# Mutating an antibody Fv against a DUF5655 protein

A histidine on a helix of the target, a DUF5655 domain-containing protein from Actinomycetes, lay within reach of both chains of the starting antibody. Aromatic rings rested against it, while its side chain and backbone made hydrogen bonds.

Target sequence: MAQQRPASAESTPEQVFSNSPERLRIYEAVGRALSGAVPATVHTTISQVAFRNRRGFAYVWNPRRHLKTDVPAVLSIVLPRRLESSRFKEIVHPSPGVWMHHLELRTVEDIDDEVAGWLEEAFAAAG

Starting Fv: VH: QVQLQQSGTELKKPGASVKISCKATGYTLEVHDMEWIKQRPGHGLEWIGEINVEIGFTNYNENFKGKATFTANTSSNTVYMQLSSLTSEDSAVYYCARNNGEIRFDYWGQGTLVTVSA VL: DIVMTQSQKFMSTSVGDRVSVTCKASQNVGNEVAWYQEKPGQSPKTLIYSASKRFSGVPDRFTGSASGTDFTLTITNVQSEDLAEYFCQQYKDYPLTFGGGTKLEIK

Predicted complex (target, then binder):
Amino acid sequence: MAQQRPASAESTPEQVFSNSPERLRIYEAVGRALSGAVPATVHTTISQVAFRNRRGFAYVWNPRRHLKTDVPAVLSIVLPRRLESSRFKEIVHPSPGVWMHHLELRTVEDIDDEVAGWLEEAFAAAG
Amino acid sequence: QVQLQQSGTELKKPGASVKISCKATGYTLEVHDMEWIKQRPGHGLEWIGEINVEIGFTNYNENFKGKATFTANTSSNTVYMQLSSLTSEDSAVYYCARNNGEIRFDYWGQGTLVTVSA
Amino acid sequence: DIVMTQSQKFMSTSVGDRVSVTCKASQNVGNEVAWYQEKPGQSPKTLIYSASKRFSGVPDRFTGSASGTDFTLTITNVQSEDLAEYFCQQYKDYPLTFGGGTKLEIK
Repeated sequence: MAQQRPASAESTPEQVFSNSPERLRIYEAVGRALSGAVPATVHTTISQVAFRNRRGFAYVWNPRRHLKTDVPAVLSIVLPRRLESSRFKEIVHPSPGVWMHHLELRTVEDIDDEVAGWLEEAFAAAG
Repeated sequence: QVQLQQSGTELKKPGASVKISCKATGYTLEVHDMEWIKQRPGHGLEWIGEINVEIGFTNYNENFKGKATFTANTSSNTVYMQLSSLTSEDSAVYYCARNNGEIRFDYWGQGTLVTVSA
Repeated sequence: DIVMTQSQKFMSTSVGDRVSVTCKASQNVGNEVAWYQEKPGQSPKTLIYSASKRFSGVPDRFTGSASGTDFTLTITNVQSEDLAEYFCQQYKDYPLTFGGGTKLEIK
């Protein structure tokens, strides 16, 4: 196959997750949790898969490409408020009204009703 | 026409800090990670770390933890690196560079010379 | 940390010649190696990525190759504008690391 110049984002989730079936199963589970609840669009960049309303509100990325870690995937959730949950590895506040919550995902079961609820709130806030 | 424009030369005394800017044009910061590289004469190039502005992720070379801190201002499409507690070993040219995945560093800033002397 | 070694600090060549700049990785990095060119007074520019793929706009007289942990940048039909320092860089594992550089002088 002829190789295109990499000037723009023709990235795929398979590329983001290094063709790992384990990581892809977790990413796909986030997608299933969202597709049944909210009409999010999906945009894949070099480093992450973004779920968007008007703005991006959830991101799934592969931490192994950046760190020595056994964590298969991270879900980052954008909300206008800081969530009070010990489940987040890290919470950052990059600008007023934007709180980014990093949730490590080890199995598809980590994407439970609580996470689904956070994703629905984040989608609504990104409108 | 991607371009990375860095702030100008800095002359500092030991113990001071410095903040270097890297303004991107031709794309938005959220699309690509930004890398920082140190170049001292005779010591080659050293990777300082990276920032993903969209997800708020930073990763520092262990040698620069506590020395370098990355921040961003998305309204100005600018990434910053602050170097603290400067010593003569911090005298170098510092580059920002855009990460483009497989290509890694496809565009580089022009460099910022920092000189630390008493 | 993965060490990238460019044992040739300086090389001299002539216009029209063929020259090879070498780089050795301290452990297996697959093909995750890039080559950069830094001309006098300019910032580095990408020449080669994935060990052998040319970045956009790079003349075909620049080629990259790999054998195990040995990586080579070959310049054929050297031109006067190829006066530069050349760096290899691995991106297999963090921290990202560069070779020490090879300064190419054109007689």

Every structure and change in binding described here was predicted rather than measured. HC and LC mark the antibody's heavy and light chains, and residues with no prefix belong to the target. Numbering is sequential along each chain, making that histidine H66. Each candidate was built on, and compared with, the best design so far, called the reference.

## HC D33L and HC I103V

HC D33 in CDR-H1 hydrogen-bonded to S47, and HC I103 in CDR-H3 rested on P6. Modelled against the target, the candidate with leucine and valine showed a loss in affinity and was dropped. The pose moved, leucine only grazed I46, S47 and H66, and valine found no stable partner. Leucine's bulk or the missing P6 contact may have been responsible.

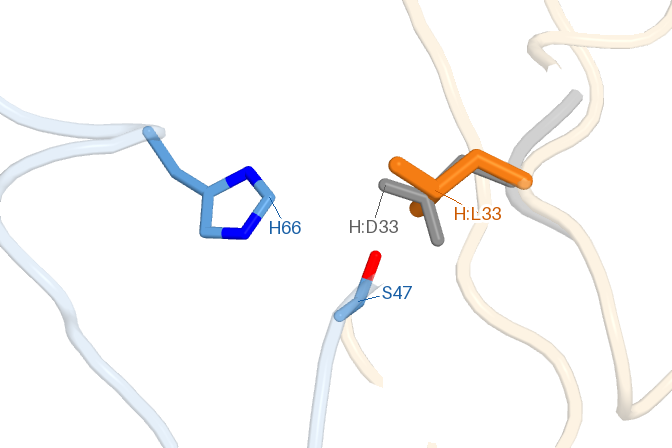
HC D33L near S47 and H66, with the old side chain gray, the new one orange and target residues blue. Only one of the repeated predictions is pictured each time, with dashes for its possible hydrogen bonds; the description keeps to bonds found in a majority of the models.

## HC G101S and HC E102D

In CDR-H3, HC G101 skimmed I46, while HC E102 had no lasting contact. Given serine and aspartate, the antibody was predicted to bind worse, so the reference stood. Serine and HC H32 now leaned on I46, and aspartate brushed Q15. These added contacts did not explain the loss.

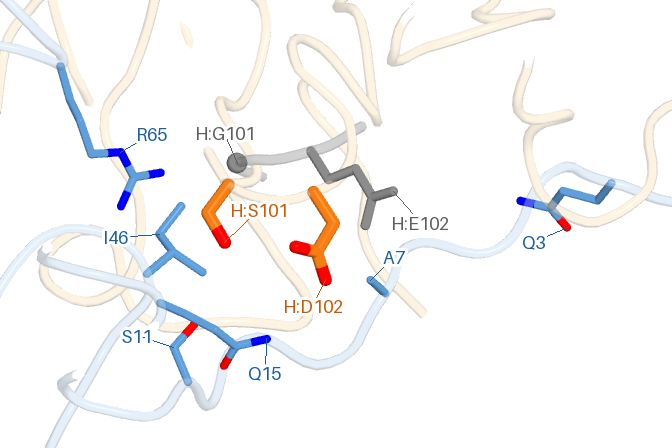
HC G101S and HC E102D with Q15, I46 and R65.

## HC I55F and LC Y94R

HC I55 in CDR-H2 nestled against Q48, Y59 and W61, its backbone bonded to H102. LC Y94 in CDR-L3 lay against R65 and H66 and hydrogen-bonded to the R65 backbone. The computed effect of mutating both was strongly unfavorable, and the pair was discarded. No reliable pose emerged. Phenylalanine may have been too large, or arginine repelled by R65.

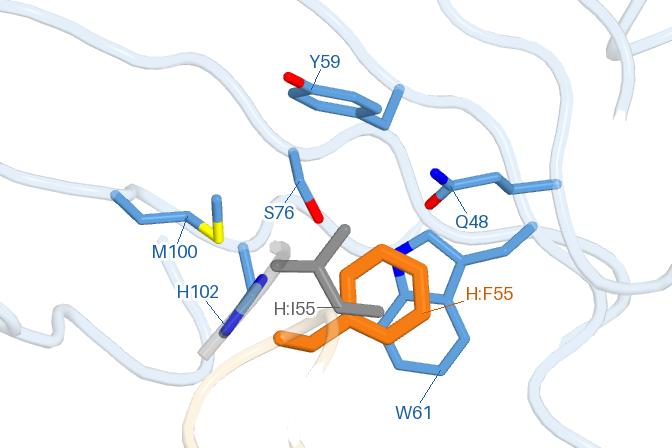
HC I55F among Q48, Y59, W61 and H102.

## HC D33S

HC D33, the hydrogen-bond partner of S47, was shortened to serine. Predicted affinity improved, and this candidate became the reference. Serine made only glancing contact with S47 and H66, but the antibody shifted, bringing HC V31 against A9 and HC E50 against H66. LC D93 lost its salt bridge to R64, which LC K92 now approached. A small, neutral side chain perhaps allowed a better overall seating.

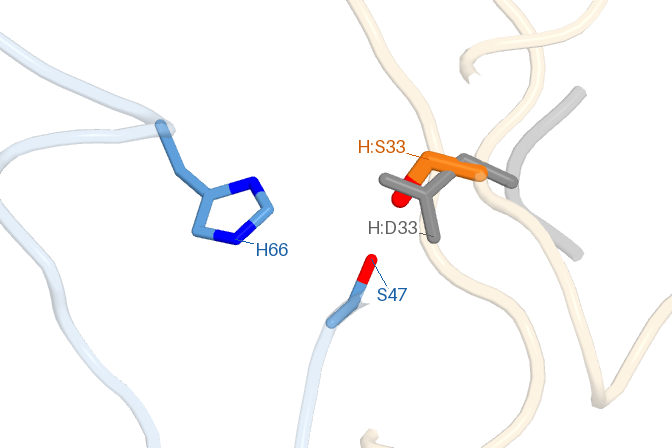
HC D33S beside S47 and H66.

## HC F57Y

HC F57 in CDR-H2 sat against W61, H66 and L67, and tyrosine added just a hydroxyl. The candidate showed a large loss in predicted affinity and was set aside. It could not be placed confidently, suggesting that this largely nonpolar patch had no room for the polar addition.

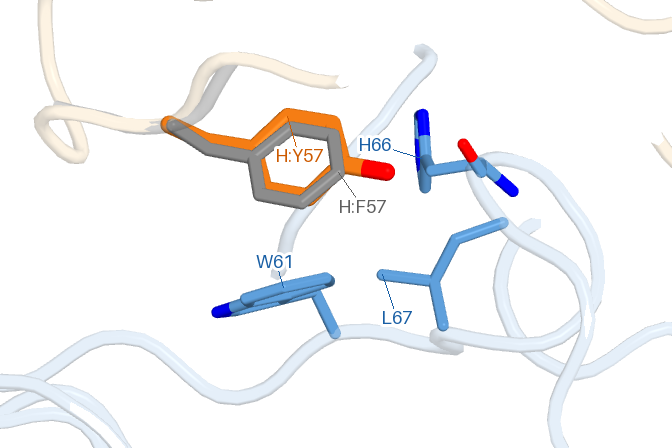
HC F57Y laid onto the reference's pose, with W61, H66 and L67.

## HC F57E

The same ring on W61, H66 and L67 was next exchanged for glutamate. With this mutation the antibody was expected to bind far worse, and phenylalanine stayed. Again the pose was uncertain. Glutamate probably sacrificed aromatic packing and put a charge among hydrophobic side chains.

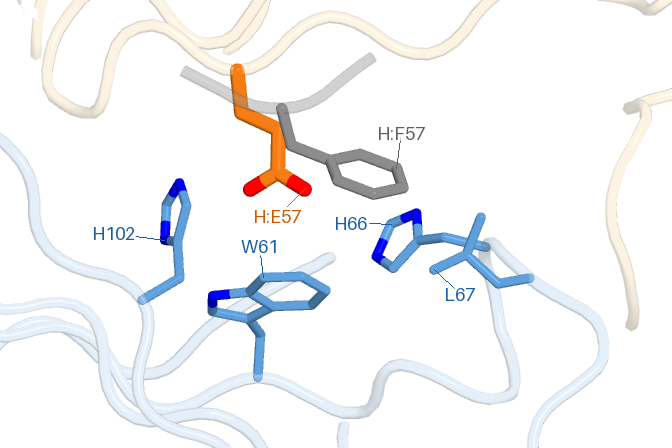
HC F57E with W61, H66, L67 and H102.

## HC E54Q

HC E54 in CDR-H2 hydrogen-bonded to Q48 and leaned on Y59. The predicted effect of its neutral counterpart, glutamine, was unfavorable, so it was not kept. Glutamine still lay on Y59 but moved its hydrogen bond there too. Losing the link to Q48 was a plausible cause.

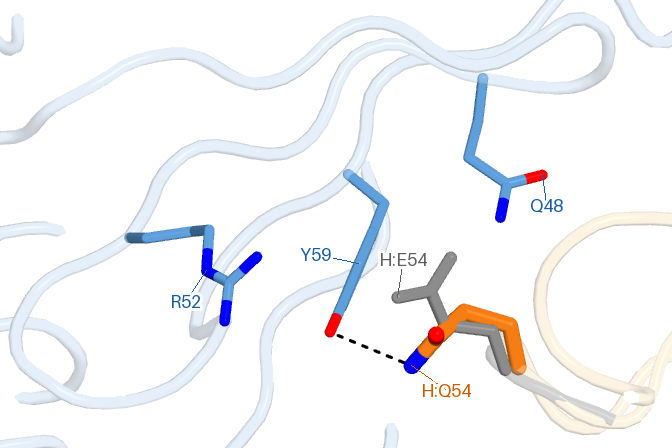
HC E54Q near Q48, R52 and Y59.

## HC N52K and LC K92V

HC N52 in CDR-H2 hydrogen-bonded to Q48, and LC K92 in CDR-L3 sat near the likewise positive R64. After mutation to lysine and valine, computed affinity was reduced, and the reference held. In a shifted pose, the new lysine bonded to S47 and Q48 and met H66, while valine grazed R64. HC I55 traded Q48 for M100, and HC V31 left A9. The long lysine may have displaced its neighbors, though neither mutation was tested alone.

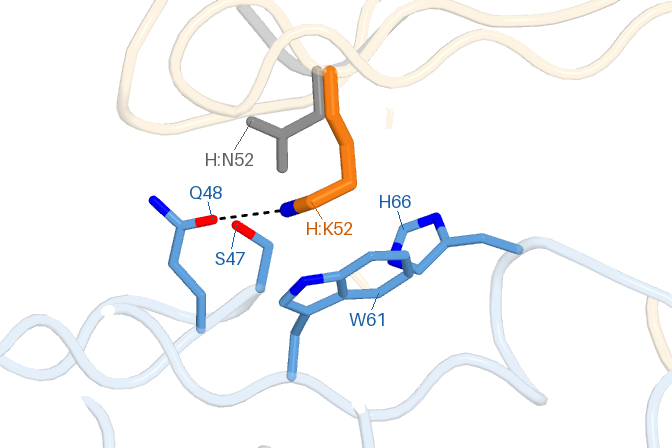
HC N52K with S47, Q48, W61 and H66.

## LC D93R and LC Y94Q

LC D93 formed a salt bridge with K68, while LC Y94 covered R65, H66 and L67. Modelled with arginine and glutamine in their place, the candidate lost much affinity and was rejected. The pose moved, arginine pressed against R64, and glutamine retained only H66, without the bond to the R65 backbone. Charge repulsion and lost ring packing could both have contributed.

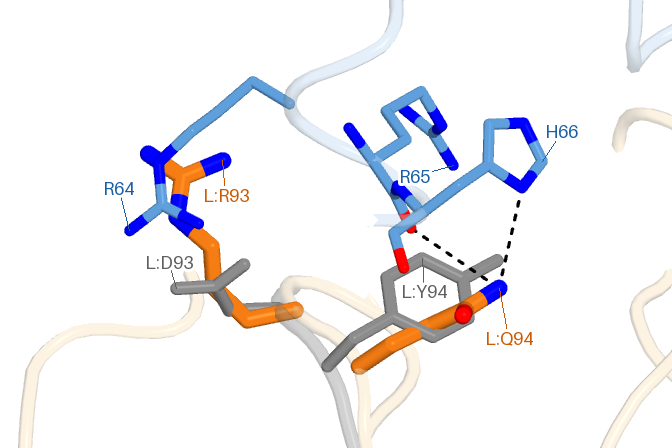
LC D93R and LC Y94Q near R64, R65 and H66, with the old binder laid onto the new pose.

## HC G101P

HC G101 lightly touched I46 and R65. Given proline there, the antibody was predicted to bind about the same, and glycine remained. Proline settled against both residues, and the HC G56 backbone gained a hydrogen bond to H102. Constraining the loop may have offset these contacts.

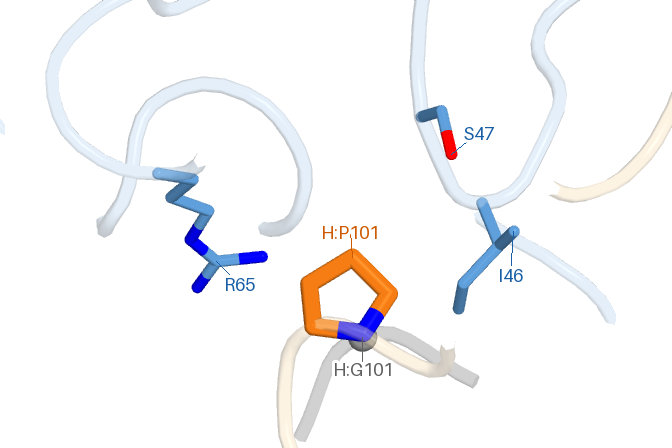
HC G101P beside I46, S47 and R65.

## HC G101H and LC K92D

HC G101 still scarcely reached I46 and R65, and LC K92 still faced R64. The computed effect of histidine and aspartate was favorable, and both joined HC D33S in the reference. Histidine lay against I46, S47 and R65 and hydrogen-bonded to S47. LC D92 made a salt bridge and a backbone hydrogen bond with R64, and LC D93 regained its bridge there, although HC V31 left A9. Fuller packing, complementary charge or both could explain the gain.

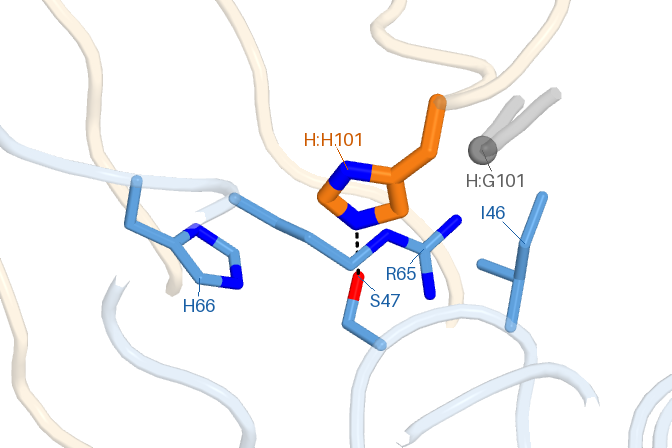
HC G101H with I46, S47, R65 and H66.

## HC F57T and HC N100L

HC F57 rested on W61, H66 and L67, and HC N100 in CDR-H3 on I46. With threonine and leucine, predicted affinity was sharply reduced, and neither was retained. No trustworthy pose was found. The earlier HC F57 mutations pointed to the missing ring, but leucine might also have hurt.

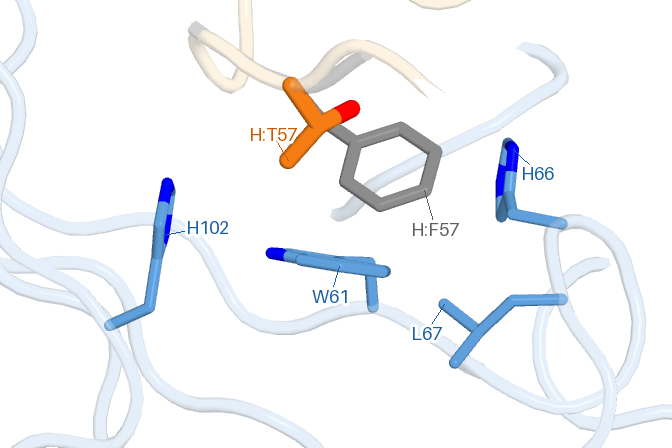
HC F57T laid onto the reference's pose, with W61, H66, L67 and H102.

## HC G56A

HC G56 in CDR-H2 engaged H102 through its backbone, and alanine added a methyl group. The candidate showed a gain in modelled affinity and became the reference. Alanine kept that hydrogen bond and reached V92, P94 and M100. Covering this hydrophobic patch apparently outweighed the loss of the salt bridge between LC D92 and R64.

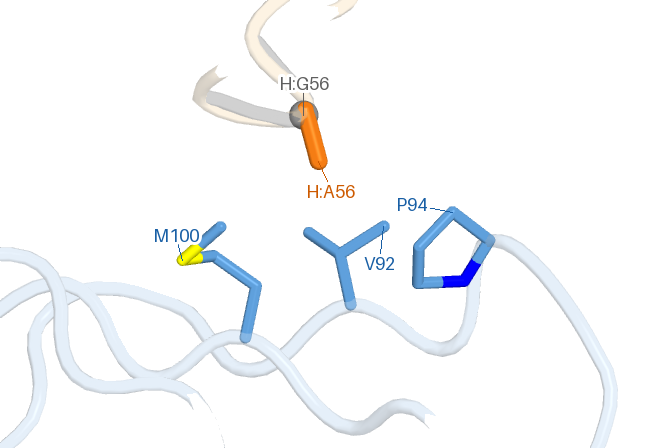
HC G56A with V92, P94 and M100.

## HC E54Q alongside HC A56

HC E54, still bonded to Q48 and resting on Y59, again became glutamine. This time the antibody was expected to bind much as before, and the reference was unchanged. Glutamine preserved the Q48 hydrogen bond and lay against Q48 and Y59. Together, the two glutamine candidates suggested that this bond mattered more than the charge.

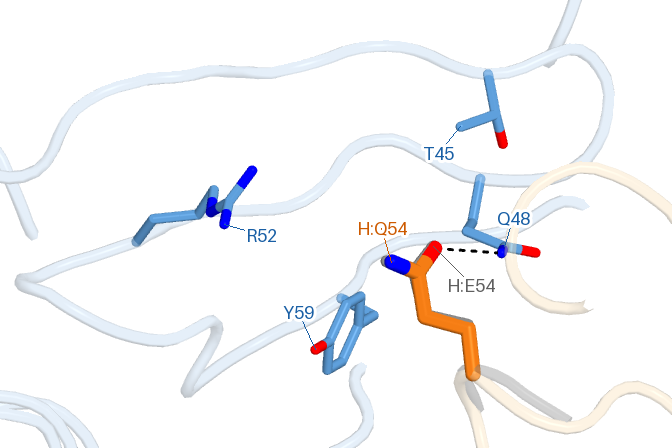
HC E54Q near T45, Q48, R52 and Y59.

## HC N52Y and LC D93Y

HC N52 bonded to Q48, and LC D93 formed salt bridges with R64 and K68. The predicted effect of tyrosine at both positions was strongly unfavorable, and the candidate was dropped. HC Y52 kept the bond and contacted S47 and H66, but HC E54 and HC I55 lost hold of Q48. LC Y93 merely leaned on K68. Crowding around Q48 and the lost salt bridges were both plausible causes.

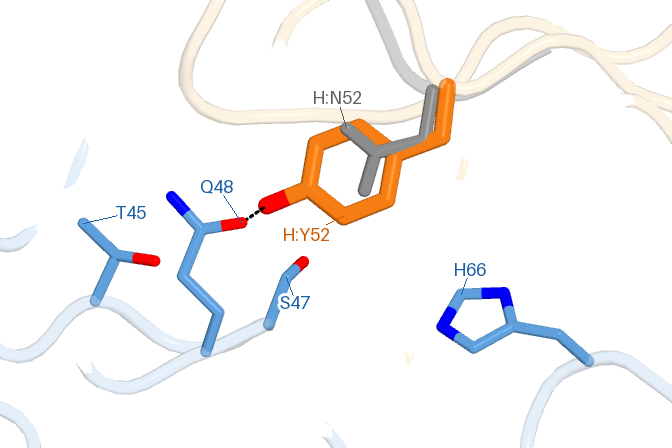
HC N52Y with T45, S47, Q48 and H66.

## What the predictions favored

The best design carried HC D33S, HC G56A, HC G101H and LC K92D. It was predicted to bind far better than the start, with a confidently modelled interface.

Final Fv: VH: QVQLQQSGTELKKPGASVKISCKATGYTLEVHSMEWIKQRPGHGLEWIGEINVEIAFTNYNENFKGKATFTANTSSNTVYMQLSSLTSEDSAVYYCARNNHEIRFDYWGQGTLVTVSA VL: DIVMTQSQKFMSTSVGDRVSVTCKASQNVGNEVAWYQEKPGQSPKTLIYSASKRFSGVPDRFTGSASGTDFTLTITNVQSEDLAEYFCQQYDDYPLTFGGGTKLEIK

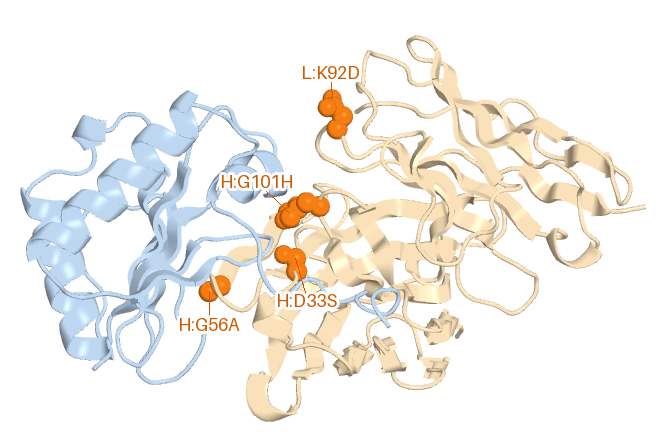
The final complex, with the target pale blue, the antibody pale orange and the mutated side chains as orange spheres.

The predictions favored a hydrophobic core in CDR-H2: phenylalanine at HC 57 against W61, H66 and L67, isoleucine at HC 55, and alanine at HC 56 facing V92, P94 and M100. Around it, HC N52 and HC E54 hydrogen-bonded to Q48, the unmutated HC E50 and HC N59 held H66, and a small serine suited HC 33. On the evidence of paired mutations only, they also favored histidine at HC 101, tyrosine at LC 94, and aspartates at LC 92 and LC 93 facing the basic stretch from R64 to K68.

They disfavored every replacement tried for HC F57, even tyrosine, and changes that cost HC E54 its bond to Q48. Less certainly, they argued against bulkier side chains at HC 33, HC 52 and HC 55, and against positive charge in CDR-L3.